# Changes to a minibinder against a cyanobacterial acetyltransferase

Target, an acetyltransferase from Cyanophyceae (possibly a single domain): MTFVLMERLIGVFGSGGFGREVMPLISQGCSSSPQMQVSVRTVFVVDDATCATEVNGCEQMSFDNFCLSPAQSKAIVISVGDGKLRQAIYNRVVERDIPLLSVKALNSVQLQAVEIGEGSILCPYTTITSNVKIGKCFHANLYSYVAHDCIIGDFVTFAPGVKCNGNILVEDDVYVGTGAIIKQGKKGRPIVIGRGSKIEAGSYVTRSVEPGVTVFGNPAVKLTLSSLRKKRSAE

Starting minibinder, 73 residues: MSYLEKIKAAFKELGKASPELFREVYKFMSAEQDRIFANIDNDDDDEQEDYNYLVLDMVDEMDELIDENPELE

Structure prediction before any mutation:
């Protein structure tokens, strides 16, 4: 007896801690159905799988082998937290004509008038409210939110517990650290988090951040040796 | 020359001309920063907000200059 199944092969690129957190989210949303003649196979994807062929009971394969697989449908979600590395991987995935998978946890909340680019990961207990535009390969980790009238660029990373309040522009390649809060901007005067900047964990950001700058603290200031010493003295 | 570059250049020249005056200005601007931070959640009008942002930008650039020339501290 020969079964003809439509195989869907889903890859989680990266098998580090975050990749291992993302994998179950896919399994909860996708399952094989013999009745529908669909076989769903979910694997980790790395550049060199010779060290380990399995992670958490899931197959791990090289990206080259993933690309050569004869599956009728393929997609990849990129779980790499570093935005620059994620962009490099994104470019390789697109070059091989593999679609990006967007992953949304079952209990993630998305309200109204929201546009999200390909390859997003919305972890459990995340919320995106109203009138929000988000670029490619956005990561919202556990308990993070994006409030009304925000614009989020490409390859932006929110660590767990980020509070991105209303009227904020987060430009490309920004990293927002664990538990950081970005104060609500004003209509017509958004708070702008400049391209490639970094908001350190636990920061309270109350004004715009210039491109490429790292800020820290509550309230946040530019990270320098002087400001770090001043922060320590005040503690 | 950008806004921030102009601020940094002005304080750099101040530091060259008089490190002592640089330190006095820095002390005053740091006290202003502390006052702003103590009132950070106030509902300031746009003029007050613009002033506050200017002060914070000045302190940021002076901090950077101190990193580059520690004798200014």
């Amino acid at each position: 007896m020969t079964f003809v199944l439509m195989e869907r092969l889903i890859g989680v690129f990266g098998s580090g801690g975050f990749g291992r957190e993302v994998m179950p989210l896919i399994s909860q949303g996708c399952s094989s159905s013999p009745q529908m003649q669909v076989s769903v196979r979910t694997v980790f994807v790395v550049d060199d799988a010779t060290c380990a062929t399995e992670v958490n009971g899931c197959e791990q394969m090289s990206f080259d082998n993933f690309c050569l697989s004869p599956a009728q449908s393929k997609a990849i979600v990129i779980s790499v937290g570093d935005g620059k590395l994620r962009q490099a991987i994104y470019n390789r995935v697109v070059e091989r004509d593999i679609p990006l998978l967007s992953v949304k946890a079952l209990n993630s909340v998305q309200l109204q008038a929201v546009e999200i680019g390909e390859g997003s990961i919305l972890c459990p207990y995340t919320t995106i409210t109203s009138n929000v535009k988000i670029g490619k390969c956005f990561h919202a980790n556990l308990y993070s939110y994006v409030a009304h009238d925000c614009i989020i660029g490409d390859f932006v990373t929110f660590a767990p517990g980020v509070k991105c309040n209303g009227n904020i522009l987060v430009e490309d390649d920004v990293y927002v650290g664990t538990g950081a809060i970005i104060k609500q901007g004003k209509k017509g005067r958004p708070i702008v988090i400049g391209r490639g900047s970094k908001i350190e964990a636990g920061s309270y950001v109350t004004r715009s951040v210039e491109p490429g700058v790292t800020v820290f603290g509550n309230p946040a200031v530019k990270l320098t040796l002087s400001s770090l010493r001043k922060k320590r003295s005040a503690e | 020359m950008s806004y921030l570059e102009k601020i940094k250049a002005a304080f750099k020249e101040l530091g060259k001309a008089s490190p002592e005056l640089f330190r006095e200005v820095y002390k005053f601007m740091s006290a202003e920063q502390d006052r702003i931070f103590a009132n950070i959640d106030n509902d300031d009008d746009d003029e007050q907000e613009d002033y506050n942002y200017l002060v914070l930008d000045m302190v940021d650039e002076m901090d950077e200059l101190i990193d580059e020339n520690p004798e200014l501290e």

The site lay on the target's C-terminal loops and a short helix. It was rich in positive charge (Lys183, Lys186, Arg189, Arg207, Lys222, Arg229, Lys230), with nonpolar surface at Pro219 and Val221. Below, residues numbered 183 and above are the target's, and those up to 73 are the binder's. All complexes were modeled and all outcomes predicted, not measured.

## 1. L4K

Leu4, in the binder's first helix, rested against the target's Glu210. With lysine there, predicted affinity was about the same, and the starting design remained the current lead. Lys4 formed a salt bridge with Glu210 but also sat near Arg207, so attraction and repulsion may have canceled.

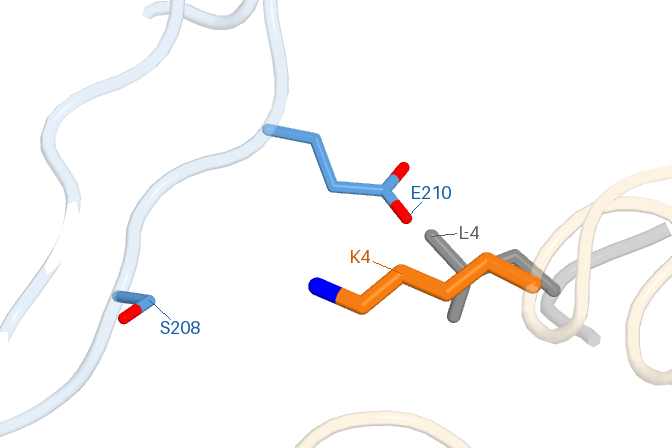
L4K near Ser208 and Glu210, with the old side chain gray, the new one orange and target residues blue. The close-ups each come from a single predicted structure, whose polar contacts are dashed; some don't hold up in repeat predictions, and the text doesn't count them.

## 2. S30K/F37Y

In helix 2, Ser30 grazed the target's Lys230, while Phe37 packed against Pro219 and Val221. The variant ranked far worse and could not be placed reliably. A lysine facing a lysine, or a hydroxyl on nonpolar surface, could have been responsible.

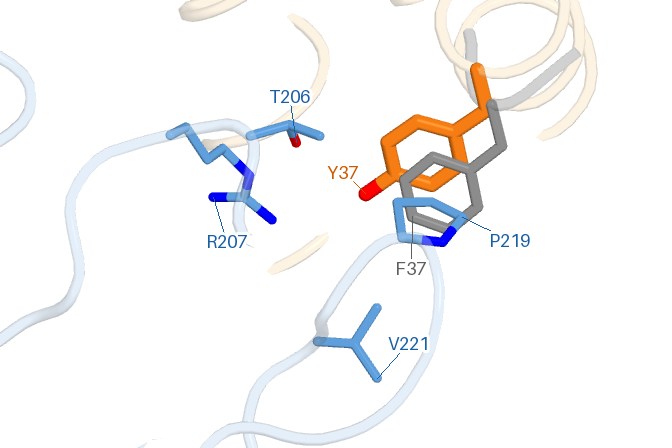
F37Y with the target's Thr206, Arg207, Pro219 and Val221.

## 3. I40Q/D63Y

Loop residue Ile40 packed against Thr206 and Pro219, and its backbone hydrogen-bonded to Lys183. Asp63, in helix 3, touched Thr224, Ser226 and Ser227, hydrogen-bonding to Ser226. The predicted effect was strongly negative, with no dependable binding mode. Losing isoleucine's nonpolar packing may have mattered, but the two changes could not be separated.

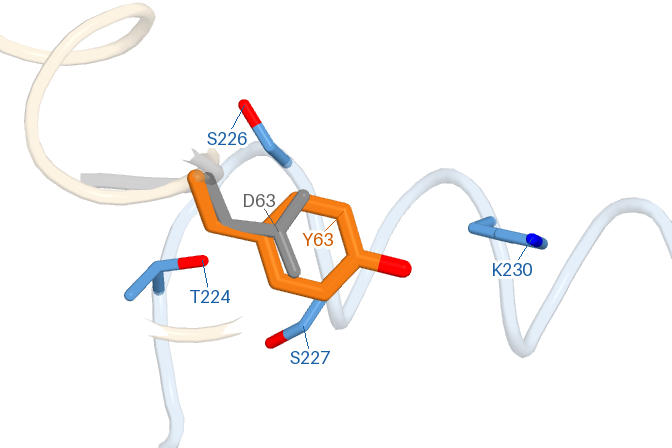
D63Y beside the target's Thr224, Ser226, Ser227 and Lys230.

## 4. E49K

Glu49, in helix 3, formed salt bridges with the target's Lys186 and Arg189. Predicted affinity fell sharply on reversing its charge. The model settled on no trustworthy arrangement, probably because two attractions had become repulsions.

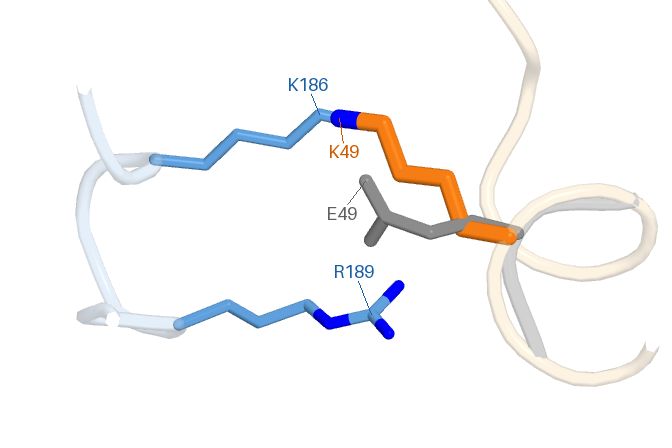
E49K overlaid on the earlier pose, with the target's Lys186 and Arg189.

## 5. E64Q

Glu64, in helix 3, paired with the target's Lys222. Its neutral counterpart left the ranking essentially unchanged and was not kept. Gln64 lay against Thr224 instead, suggesting that this salt bridge was dispensable in the starting design.

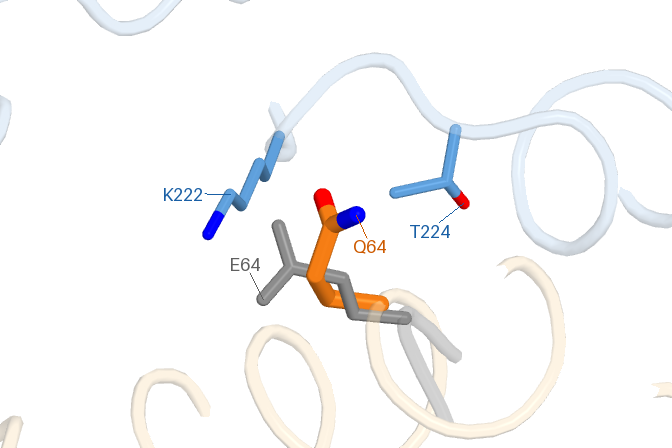
E64Q near the target's Lys222 and Thr224.

## 6. D41N/D50A

Loop residue Asp41 hydrogen-bonded to Tyr204, and Asp50, in helix 3, formed a salt bridge with Arg189. A large predicted loss followed, and the binder's placement became uncertain. Removing two negative charges near a basic surface was a plausible cause.

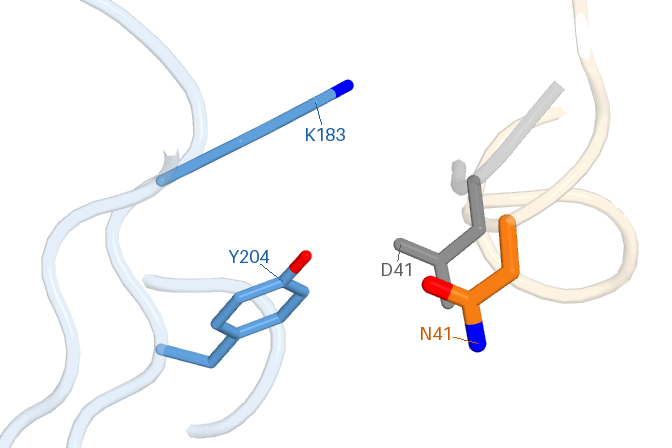
D41N with the target's Lys183 and Tyr204.

## 7. D63W

Asp63 sat against the target's Thr224, Ser226 and Ser227. Tryptophan was predicted to boost binding, and this variant became the current lead.

Trp63 retained that packing and also reached Val221 and Lys230. The binder's Ser30 and Asp34 gained a hydrogen bond and a salt bridge, respectively, to Lys230, while Tyr26 lost its bonds to Ser226 and Lys230. The broad indole probably covered enough surface to outweigh the lost hydrogen bonds. Tyrosine here had been tested only alongside I40Q, so its own effect remained unknown.

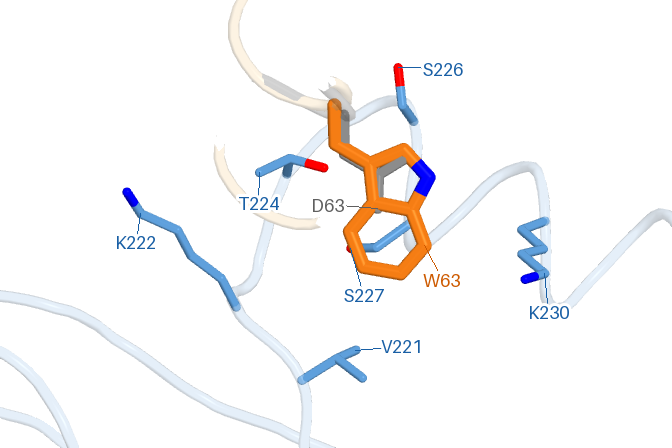
D63W among the target's Val221, Thr224, Ser226, Ser227 and Lys230.

## 8. F37L/D50S

Phe37 covered the target's Pro219 and Val221, and Asp50 paired with Arg189. This variant ranked far below the current lead and gave no convincing complex. Reduced nonpolar coverage, a missing salt bridge or both might explain it.

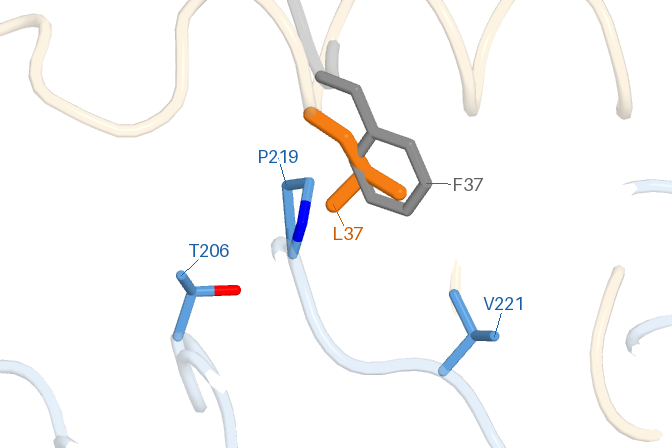
F37L near the target's Thr206, Pro219 and Val221.

## 9. W63E/I66Q

Trp63 spanned the surface from Val221 to Lys230, whereas Ile66, a turn further along helix 3, only brushed Ser226 and Arg229. Predicted affinity fell. Glu63 formed a salt bridge with Lys230 and Gln66 hydrogen-bonded to Ser226, but position 63 no longer reached Val221 or Thr224, and Asp34 lost its bridge to Lys230. The new polar contacts apparently did not make up for these losses.

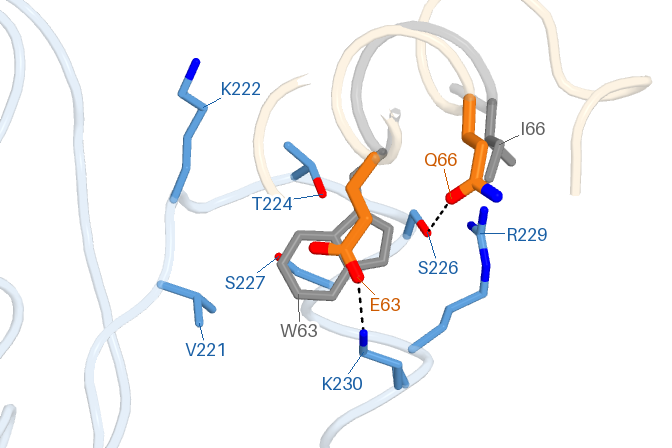
W63E/I66Q with the target's Val221, Thr224, Ser226, Arg229 and Lys230.

## 10. L4I/D41E

Leu4 touched the target's Glu210, and Asp41 hydrogen-bonded to Tyr204. These conservative changes brought a predicted gain, and both entered the current lead. Ile4 and Glu41 made the same contacts as their predecessors, which left the gain unexplained and attributable to neither change alone.

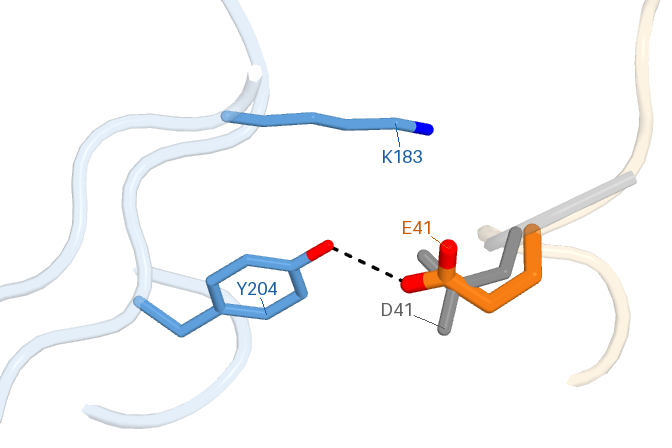
D41E beside the target's Lys183 and Tyr204.

## 11. F37Y/E61A

Phe37 lay on Pro219 and Val221, while Glu61, in helix 3, formed a salt bridge with Lys222. The pair was predicted to diminish binding greatly. Tyr37 preserved the packing, but Ala61 made no lasting contact, Asp60 lost its hold on Lys222, and Trp63 left Thr224. That pattern pointed to loosening around Lys222, although tyrosine, present in an earlier large loss too, could also have contributed.

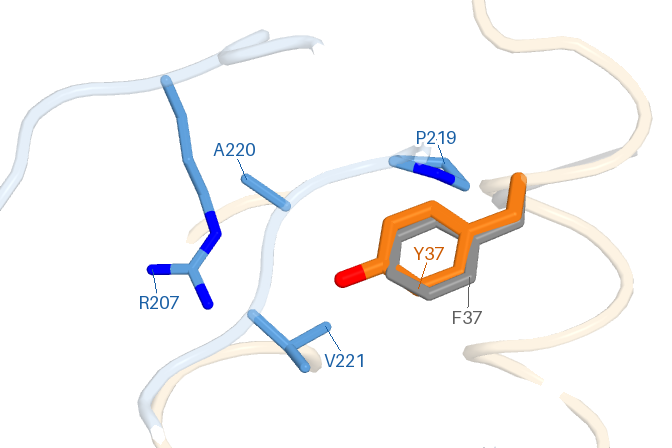
F37Y with the target's Arg207, Pro219, Ala220 and Val221.

## 12. D50M/D60E

Asp50 paired with Arg189. Asp60, further along helix 3, paired with Arg207, leaned on Lys222 and hydrogen-bonded to its backbone. The variant ranked much worse. Glu60 kept those interactions, whereas Met50 found no stable partner and Glu61 came near the like-charged Glu210. Every variant lacking Asp50 had fared badly, suggesting that its charge mattered, though each carried a second change.

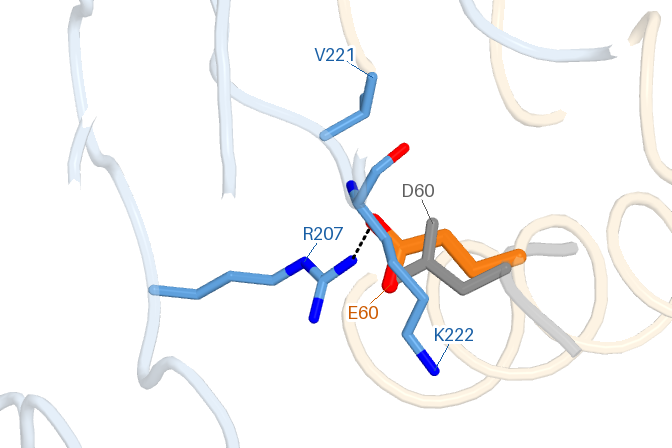
D60E near the target's Arg207, Val221 and Lys222.

## 13. E41P

Glu41 hydrogen-bonded to the target's Tyr204. Proline produced a steep predicted loss and left the binding mode unresolved. It cannot form that side-chain bond, and its rigid ring may have distorted the loop that also carried Ile40.

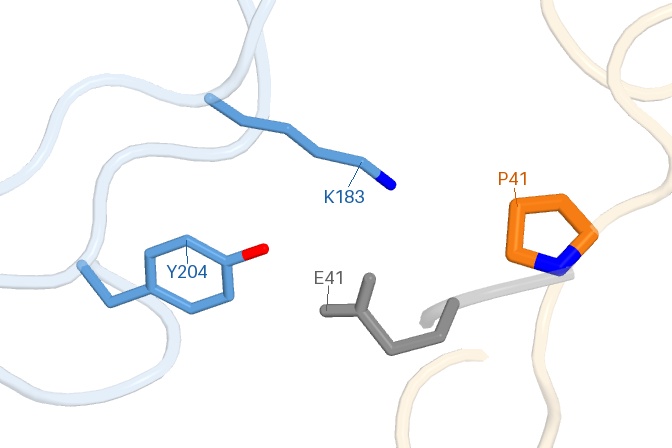
E41P overlaid on the earlier pose, with the target's Lys183 and Tyr204.

## 14. E64R

Glu64 now both packed against Lys222 and formed a salt bridge with it. The predicted effect of arginine was strongly negative, and no reliable complex emerged. Since glutamine had been tolerated, added positive charge or bulk seemed a likelier cause than the missing bridge.

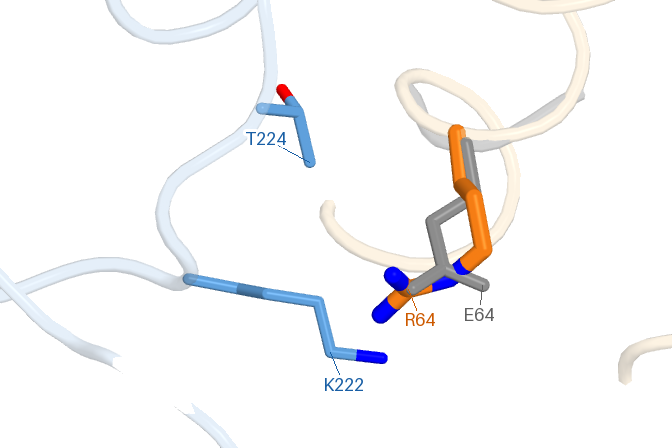
E64R overlaid on the earlier pose, with the target's Lys222 and Thr224.

## 15. W63S/E73W

Trp63 lay across Val221 and the start of the target helix, and the binder's terminal Glu73 paired with Arg229. Predicted affinity dropped steeply. Ser63 touched only Thr224, Trp73 scarcely met Arg229, and the binder's loop lost backbone hydrogen bonds to Lys183 and Lys186. Both the lost packing and the lost charge probably played a part.

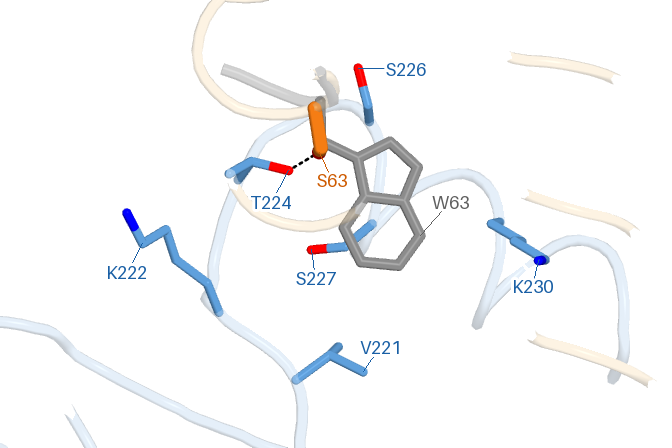
W63S with the target's Val221, Thr224, Ser226, Ser227 and Lys230.

## 16. Y53D/N69D

Tyr53, in helix 3, rested on the target's Arg207, while Asn69, in the tail, had no steady partner. The variant ranked better and became the current lead. Asp53 joined Glu49 and Asp50 in pairing with Arg189, although Asp60 lost its hydrogen bond to the Lys222 backbone. The new salt bridge was a plausible source of the gain. Asp69 made no lasting contact, but its charge may have helped at a distance.

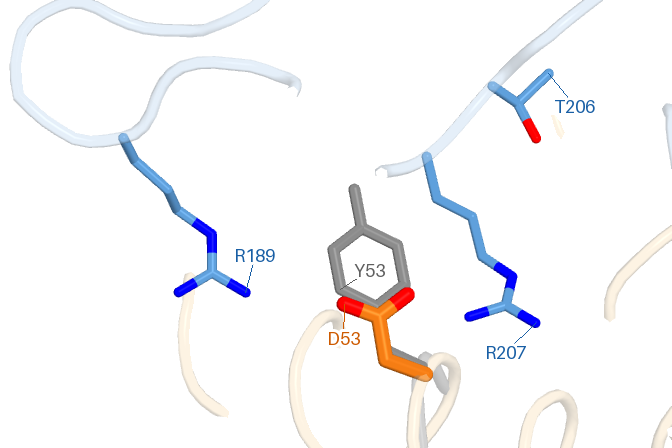
Y53D near the target's Arg189, Thr206 and Arg207.

## 17. E64K

Glu64 still lay against Lys222 in a salt bridge. Lysine was predicted to diminish binding and was not kept. Lys64 sat close to Lys222, and Trp63 lost contact with Thr224. Together with the glutamine and arginine variants, this suggested that the position tolerated a neutral side chain but not a positive one.

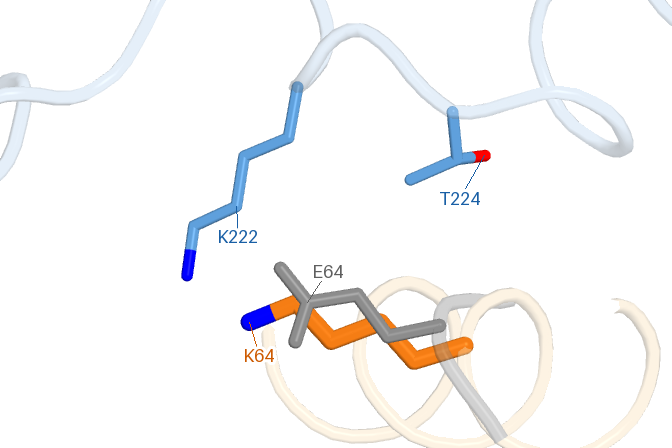
E64K beside the target's Lys222 and Thr224.

## The final design

Variant 16 was the best overall, carrying L4I/D41E/Y53D/D63W/N69D. It ranked far better than the start, and its interface was modeled with confidence.

Final sequence: MSYIEKIKAAFKELGKASPELFREVYKFMSAEQDRIFANIENDDDDEQEDYNDLVLDMVDEMWELIDEDPELE

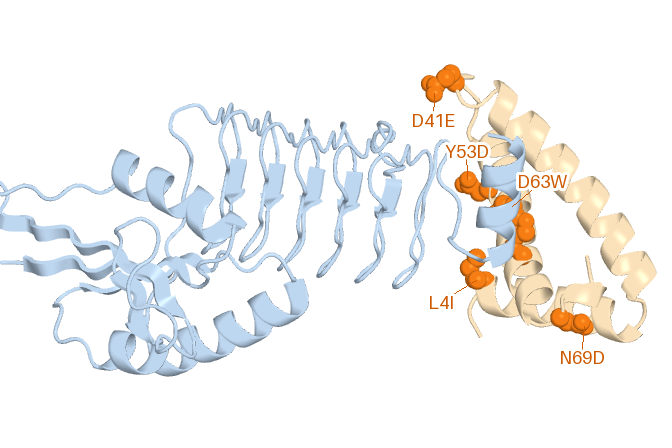
The final complex, with the target pale blue, the binder pale orange and side chains that differ from the start as orange spheres.

## What this target wants

The predictions favored an acidic face on binder helix 3. Glu49, Asp50 and Asp53 met the target's Arg189, with Glu49 also reaching Lys186. Asp57 and Asp60 met Arg207, and Glu61 and Glu64 met Lys222. Outside that helix, Asp34 paired with Lys230 and Glu73 with Arg229.

They also favored a broad tryptophan at binder position 63, the only single change with a predicted gain. The best design kept nonpolar Phe37 on Pro219 and Val221, Ile40 on Thr206, and an acidic hydrogen-bond acceptor at 41 facing Tyr204. Position 4 was more forgiving.

The clearest things to avoid were positive charge at 49 or 64 and proline at 41. Replacing Phe37, Ile40 or Trp63, or removing the charge at 50, 61 or 73, also accompanied predicted losses, but that evidence came only from paired changes.